Q: The target is the ApaG protein from Tolumonas.

Target sequence: MPGIQITPRPFYIAEQSAPDDAQYAFGYEITIHNQTDDDVQLMDRHWLISDANEQHTEVQGQGVIGQQPVIAAGQSYTYQSGVLLKTPFGCMRGSYTFLNKYNDQLFEVTIAPFALAVPHLIN

Starting binder: MKVEELELSEEEVREEKEKIKGMKSMREVAEHIRRRFPEEVKGNIVLEGPFNLDFSELKGEDFELDIHFPGKDGRVRVIRLR

A model of the two together, with the target as the first chain:
Amino acid sequence: MPGIQITPRPFYIAEQSAPDDAQYAFGYEITIHNQTDDDVQLMDRHWLISDANEQHTEVQGQGVIGQQPVIAAGQSYTYQSGVLLKTPFGCMRGSYTFLNKYNDQLFEVTIAPFALAVPHLIN
Amino acid sequence: MKVEELELSEEEVREEKEKIKGMKSMREVAEHIRRRFPEEVKGNIVLEGPFNLDFSELKGEDFELDIHFPGKDGRVRVIRLR
């Protein structure tokens, strides 16, 4: 049965980009839907971000956007963050570590790879 | 791979936040940081903080911003403006 659902929504931010200078701005909105019967707390995040030239950027640390939210059973938490790539295509993947608040167990949820792409460059 | 912080003094953090105050885009912030730390900050950049991505205005002196980037030897670096 589903437990923690992670829904990434990437988007290109043309007004913050400068393609002539190899600067491509993307946002990503992450929605975390807690489909378990227990409250969970987002403890840590881990991202691997790559571009079309195989340049990698890793992000790891406590929480997201300075917070370690408790997501009540059946509720969702949504946040946004941004990335500036040197190529018009890239990929993000990673994981979150959660704490189940009722049994004190840590567990990891993998975030499937998703694309960062400038529109009209995707065939 | 562990994130390694590029250490700034309290005064340097204040100076950088003052320069960034009121910037309106990720690109503008990134261009400033690359000019300020040209030997350290190269490649792709991830910006994190409690802000809307429309960047209509960075708020006063209270904003927080973490800037992640590839470092020398492929290590991951961060600048924390807190």

All structures and binding outcomes here come from prediction, not measurement.

What does M26K do?

A: Binder Met26, in the second helix, rests against target Gln16, Ala25 and Gly82, and its backbone hydrogen-bonds to Gln16. With lysine, the modelled interaction gets weaker. The mutant cannot be placed reliably, perhaps because a charge is costly to bury here.

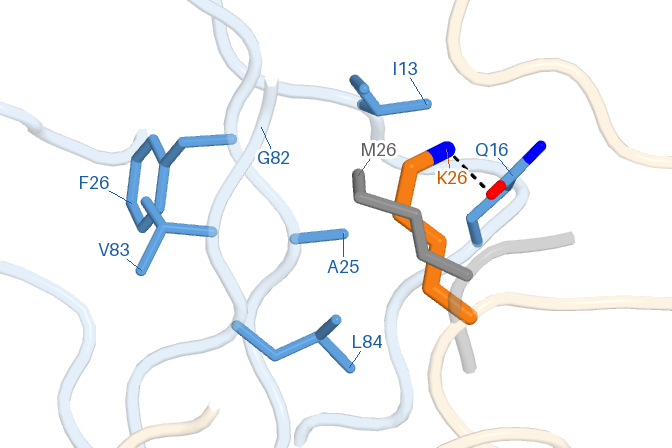
M26K, with the old side chain gray, the new one orange, and target residues including Gln16, Ala25 and Gly82 blue. Throughout, dashed lines are the polar contacts of just the one model drawn; the description keeps to bonds found in a majority of the models.

Q: What about A30Y, in the same helix?

A: Binder Ala30 only grazes target Leu84. Predicted binding stays about the same. Tyrosine lies against Leu84 and binder Leu53 reaches target Ile13, but binder Met26 loses its packing with target Gln16, which may offset the gains.

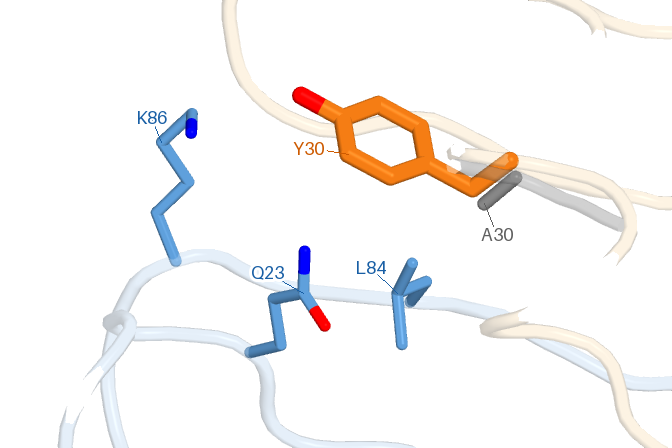
A30Y beside target Gln23, Leu84 and Lys86.

Q: And R27K?

A: Binder Arg27 lies along target Gln16, Ala18 and Gln23. The modelled interaction is essentially unchanged. Lysine keeps the Gln16 and Ala18 contacts, suggesting that arginine's particular tip is dispensable.

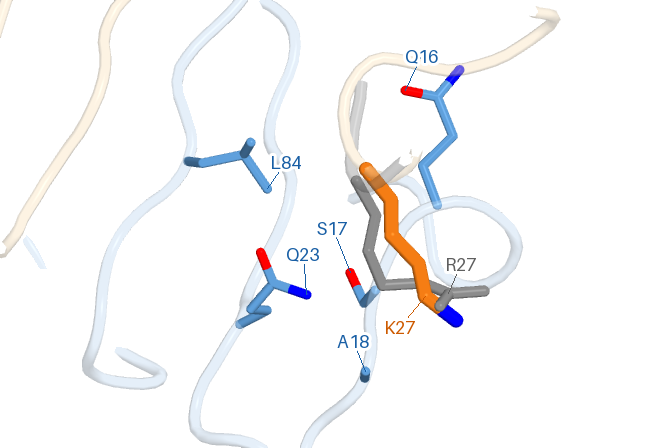
R27K near target Gln16, Ala18 and Gln23.

Q: How does M26N fare?

A: It replaces the binder methionine that meets target Gln16, Ala25 and Gly82. The predicted interaction weakens, and no dependable binding arrangement emerges. Asparagine is uncharged, so taken with lysine, it points to a need for methionine's flexible, nonpolar chain.

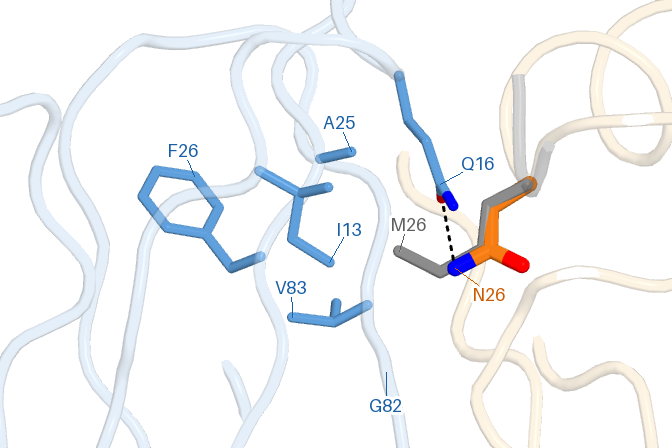
M26N among target Gln16, Ala25 and Gly82.

Q: What happens with V46S+L47R+E48K, in the first strand?

A: Binder Val46 touches target Ile49, Val59 and Val83, the backbone of binder Leu47 hydrogen-bonds to target Ser81 and Gly82, and binder Glu48 forms a salt bridge with target Arg45. The modelled interaction gets much weaker, leaving the pose uncertain. Lost nonpolar packing and a reversed charge facing Arg45 are plausible causes, but cannot be separated.

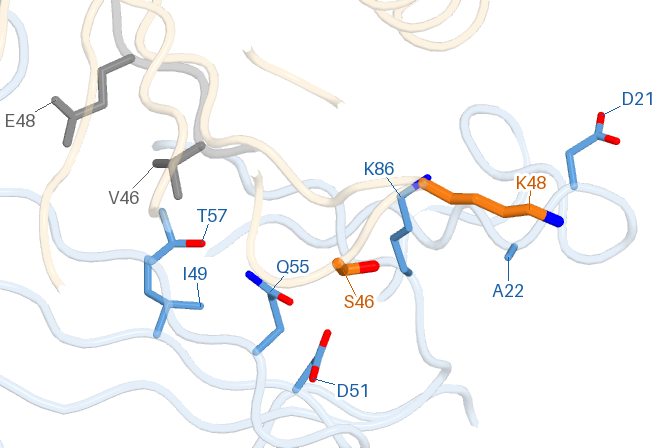
E48K and V46S, with the mutant overlaid on the earlier pose and target Ile49, Asp51 and Lys86 drawn.

Q: What does L47S do alone?

A: Binder Leu47 holds target Ser81 and Gly82 through its backbone. Serine makes predicted binding weaker, with no trustworthy pose. It has the same backbone groups, so the contacts do not explain this; leucine may help keep the strand in shape.

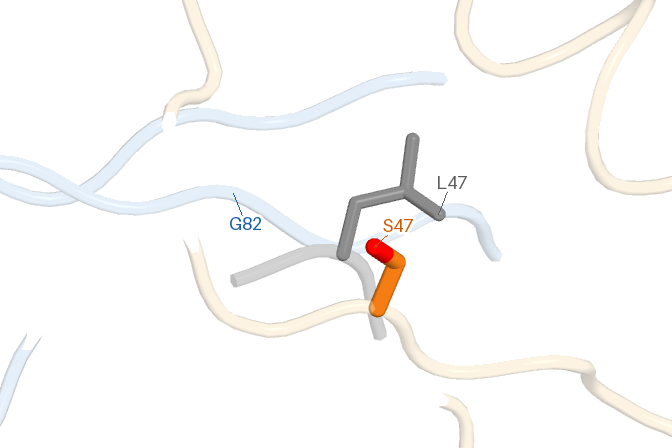
L47S next to target Gly82.

Q: What about N44D, in the loop before that strand?

A: Binder Asn44 touches target Asp51 and Leu85, hydrogen-bonding to Asp51 and the backbone of target Lys86. The modelled interaction gets stronger, and this mutant replaces the starting binder as the baseline. Aspartate keeps the Lys86 bond but puts like charges together at Asp51. The benefit may lie elsewhere, as binder Asp66 gains a salt bridge with target Arg45 and binder Val46 reaches target Thr57.

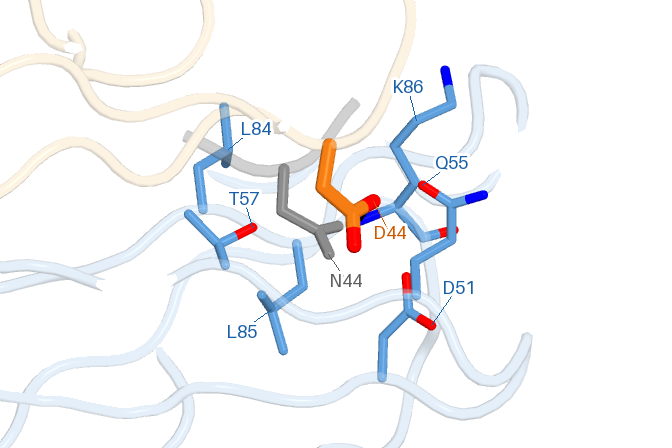
N44D beside target Asp51, Leu85 and Lys86.

Q: How does L53F+P70A+V76N compare with that?

A: In this baseline, binder Leu53 has no consistent contact, Pro70 skims target Gln55, His56 and Thr57, and binder Val76 leans on target Thr57 and Glu58. The predicted interaction strengthens, so all three mutations are kept. From its loop, phenylalanine meets target Phe11, Ile13 and Gly27, and its backbone bonds to target Gln16. Asparagine, in the third strand, hydrogen-bonds to the Glu58 backbone. Either could help, but this mutant cannot assign credit.

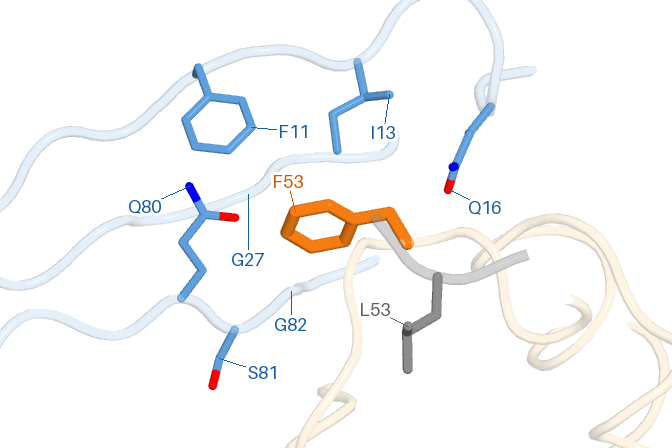
L53F among target Phe11, Ile13, Gln16 and Gly27.

Q: And E10D+M26W+D44N?

A: Binder Glu10 has no lasting contact, Met26 meets target Gln16 and Gly82, and binder Asp44 meets target Asp51, Leu85 and Lys86. Modelled binding comes out weaker. Tryptophan adds target Ser81 and asparagine regains its Asp51 bond, but binder Arg27 lets go of Gln16. Tryptophan's bulk, the reversal of N44D, or both may be responsible.

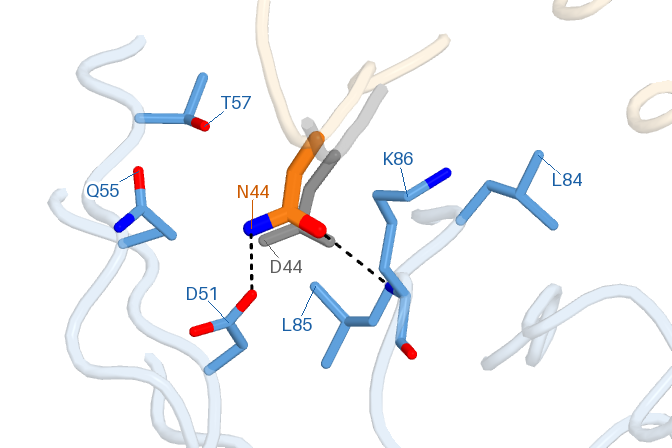
D44N near target Asp51, Leu85 and Lys86.

Q: What comes of K24L+E31P?

A: Binder Lys24 and Glu31 only brush target Gln16 and Gln23, respectively. The modelled interaction becomes far weaker. Leucine finds no steady partner, and although proline touches Gln23, binder Met26 leaves target Gly82 and binder Arg27 loses its Gln16 bond. Proline lacks a backbone amide hydrogen and may distort the second helix, though its effect is not isolated.

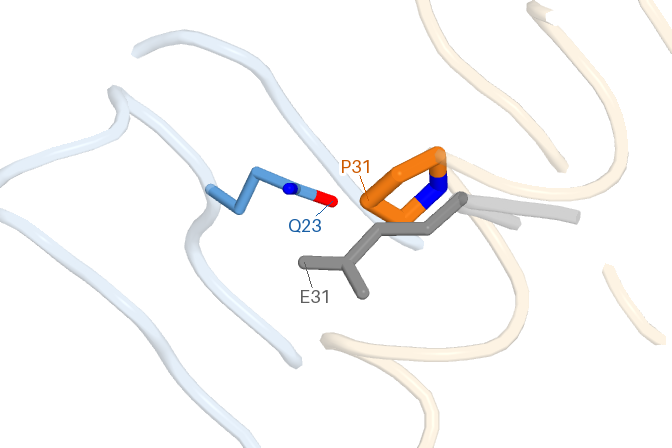
E31P beside target Gln23.

Q: What does F53L do by itself?

A: Binder Phe53 sits against target Phe11, Ile13 and Gly27, with a backbone bond to target Gln16. Predicted strength holds about level, and the baseline keeps phenylalanine. Leucine preserves all but the Gly27 contact, so an aromatic ring seems unnecessary in this setting.

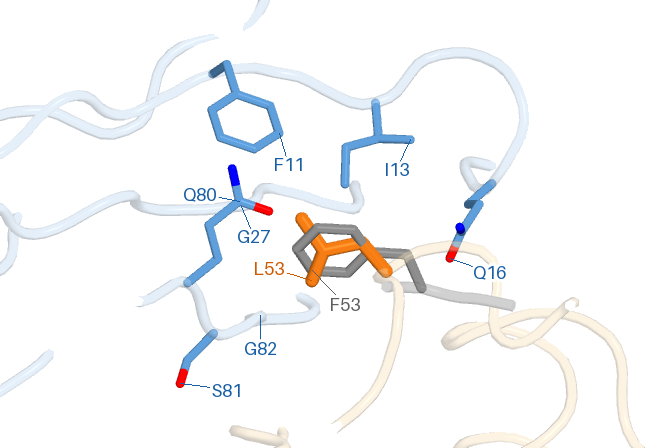
F53L among target Phe11, Ile13 and Gly27.

Q: And D44M?

A: Binder Asp44 touches target Asp51 and Leu85 and bonds to the backbone of target Lys86. With methionine, the computed interaction weakens. It spreads farther, reaching target Ile49, Ser50, Gln55 and Thr57, but gives up the Lys86 bond that aspartate and asparagine both make. That bond may matter more than broader contact.

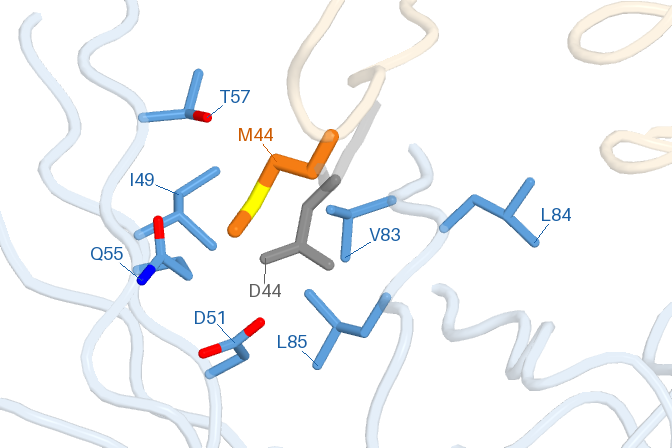
D44M near target Ile49, Asp51, Thr57 and Leu85.

Q: How about N76V?

A: Binder Asn76 lies against target Glu58 and hydrogen-bonds to its backbone. Restoring valine makes the modelled interaction weaker. Valine touches target Thr57 and Glu58, but its side chain cannot hydrogen-bond. This isolates a contribution from Asn76, probably through bonding to the target strand's backbone.

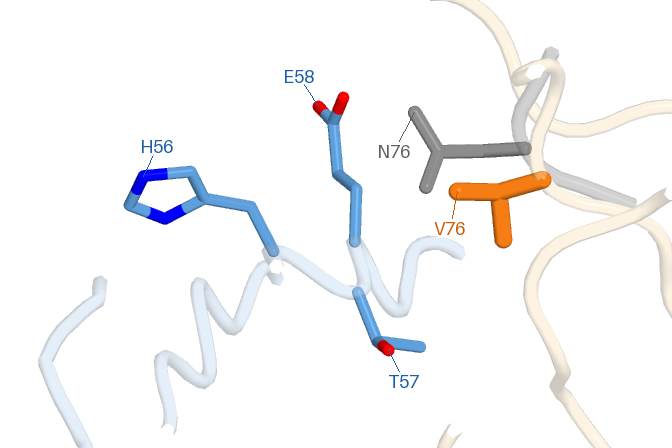
N76V alongside target His56, Thr57 and Glu58.

Q: What happens with M26R+F53S+H68Y?

A: Binder Met26 contacts target Gln16 and Gly82, binder Phe53 covers target Phe11, Ile13 and Gly27, and binder His68 meets target Arg45 and Val59. Predicted binding is much weaker. Tyrosine keeps histidine's contacts and adds a bond to the backbone of target Gln60, while arginine and serine scarcely reach the target. Lost nonpolar packing is the likely cause, though no single mutation can be blamed.

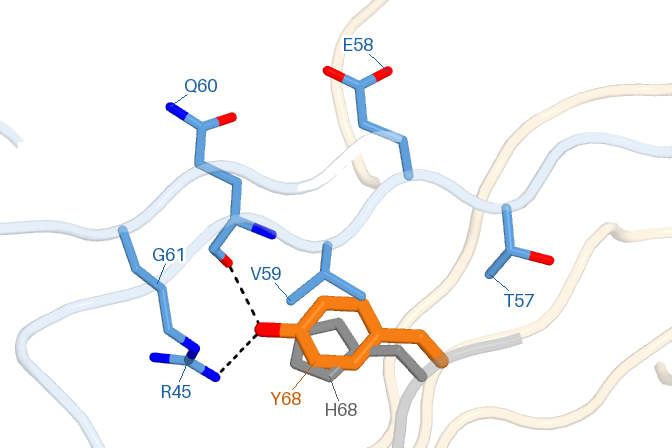
H68Y near target Arg45, Val59 and Gln60.

Q: What about K21R+E57D+E64P?

A: Binder Lys21 and Glu57 make no regular contact, and Glu64 just grazes target Gly66. The modelled interaction grows stronger, making this the baseline. Proline settles against Gly66 and binder Glu48 gains target Ser81, while the other two positions remain unengaged. Proline may usefully stiffen its loop, but indirect effects of the other mutations are possible.

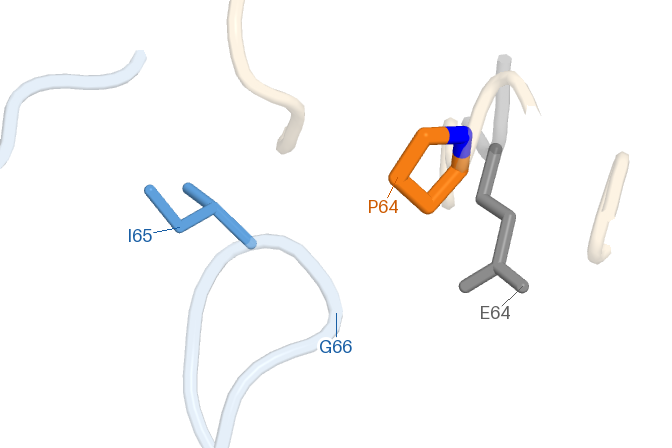
E64P beside target Ile65 and Gly66.

Q: And F53L+H68F?

A: Binder Phe53 now touches target Phe11, Ile13, Gly27, Gln80 and Ser81, and binder His68 rests on target Val59. Together the mutations weaken the predicted interaction. Binder Phe68 adds target Gln60, but leucine hardly reaches target Ile13 and Gln16, and binder Glu48 loses packing with target Arg45 and Ser81. Since F53L alone is neutral in an earlier baseline, the cause could be H68F, the combination or the changed background.

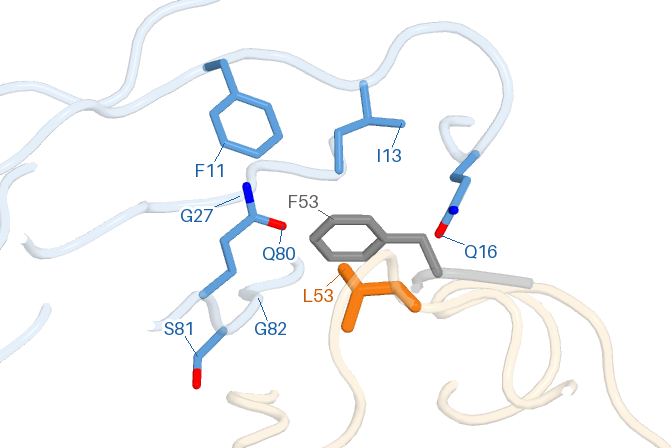
F53L with target Phe11, Ile13, Gln80 and Ser81.

Q: What does M1Y do?

A: Binder Met1 makes only glancing contact with target Gln60. Modelled binding hardly moves, and the baseline stands. Tyrosine merely skims target Glu58 and Gln60, so the chain's end seems peripheral.

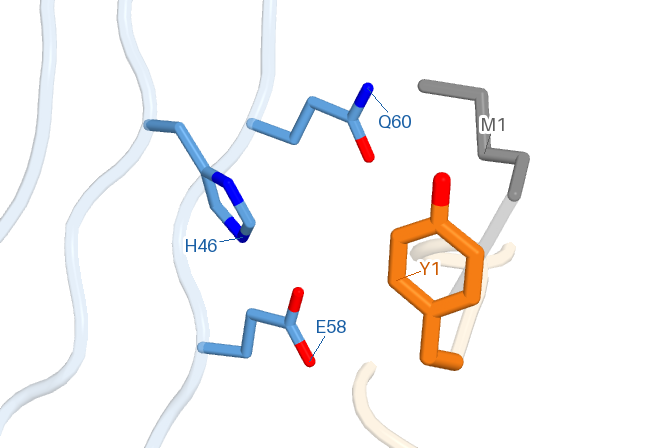
M1Y near target Glu58 and Gln60, with the old binder overlaid on the new pose.

Q: How does R27L+K42E fare?

A: Binder Arg27 runs along target Gln16, Ser17, Ala18 and Gln23, bonding to the Gln16 backbone, while binder Lys42 brushes target Lys86. The modelled interaction gets stronger, and both mutations join the baseline. Leucine still touches Gln16 and Gln23, and binder Arg34 gains a hydrogen bond to Gln23. Glutamate has no steady partner but may ease repulsion near Lys86. Either mutation could account for the gain.

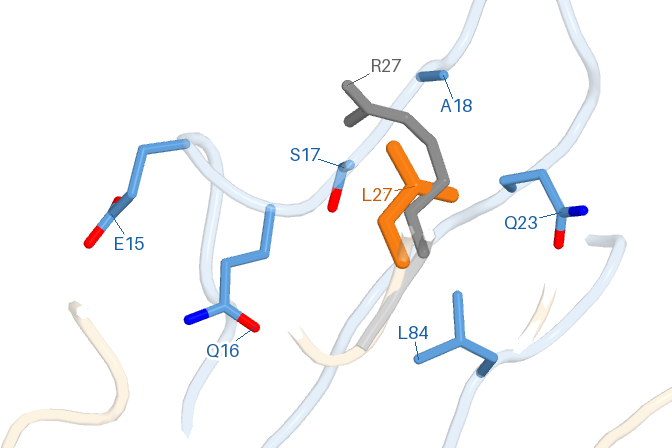
R27L beside target Gln16, Ala18 and Gln23.

Q: And M26W+L27R+K72P?

A: Binder Met26 meets target Gln16, Gly82 and Leu84, binder Leu27 touches target Gln16 and Gln23, and binder Lys72 has no stable contact. The predicted interaction is far weaker. Tryptophan lies against target Ile13, Ser81 and Gly82, arginine forms a salt bridge with target Asp21, and proline stays unengaged. However, binder Ser25 and Arg34 lose their contacts with Gln16 and Gln23. Tryptophan might shift the helix, or proline strain its loop; the contacts leave this open.

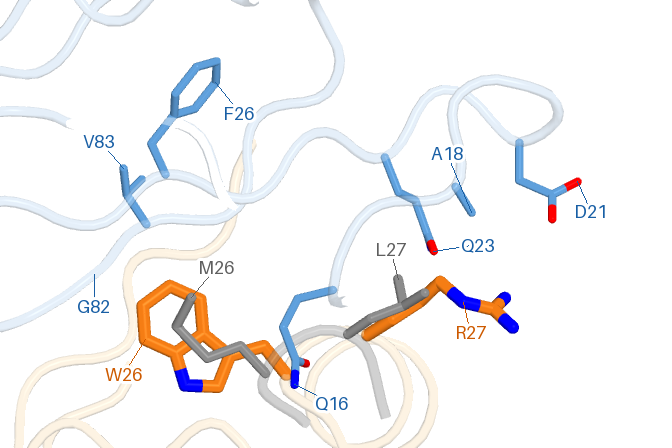
M26W and L27R near target Gln16, Asp21, Gln23 and Gly82.

Q: Which design is best overall?

A: The baseline carrying K21R+R27L+K42E+N44D+L53F+E57D+E64P+P70A+V76N. Its modelled interaction is much stronger than the starting binder's, and its interface is predicted with confidence.

Final sequence: MKVEELELSEEEVREEKEKIRGMKSMLEVAEHIRRRFPEEVEGDIVLEGPFNFDFSDLKGEDFPLDIHFAGKDGRNRVIRLR

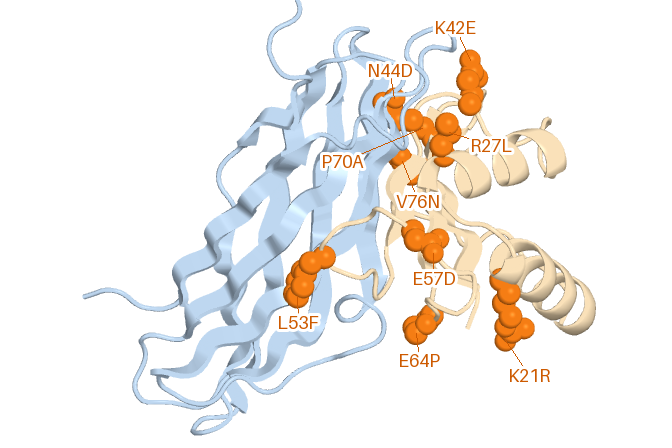
The final complex, with the target pale blue, the binder pale orange and side chains that differ from the start as orange spheres.

Q: What does this target want from a binder?

A: The predictions favor a strand whose Ile45 and Leu47 pair, backbone to backbone, with target Leu84 and Gly82. Alongside, nonpolar binder Val46 covers target Ile49, Val59 and Val83, and acidic binder Glu48 and Asp66 meet target Arg45.

They also favor methionine at binder position 26, against target Gly82 and Leu84, and a sizeable nonpolar residue at 53, most dependably phenylalanine. Short polar side chains suit binder positions 44 and 76, where aspartate and asparagine bond to the backbones of target Lys86 and Glu58. Binder Leu27 and Pro64 fit too, though their support comes only from combined mutations.

The predictions argue against lysine or asparagine at binder position 26, serine at 47, and trading the hydrogen bonds at 44 or 76 for nonpolar contact. Less certainly, because other mutations accompany them, they disfavor tryptophan or arginine at 26, serine at 53, positive charges at 47 and 48, and proline within the second helix.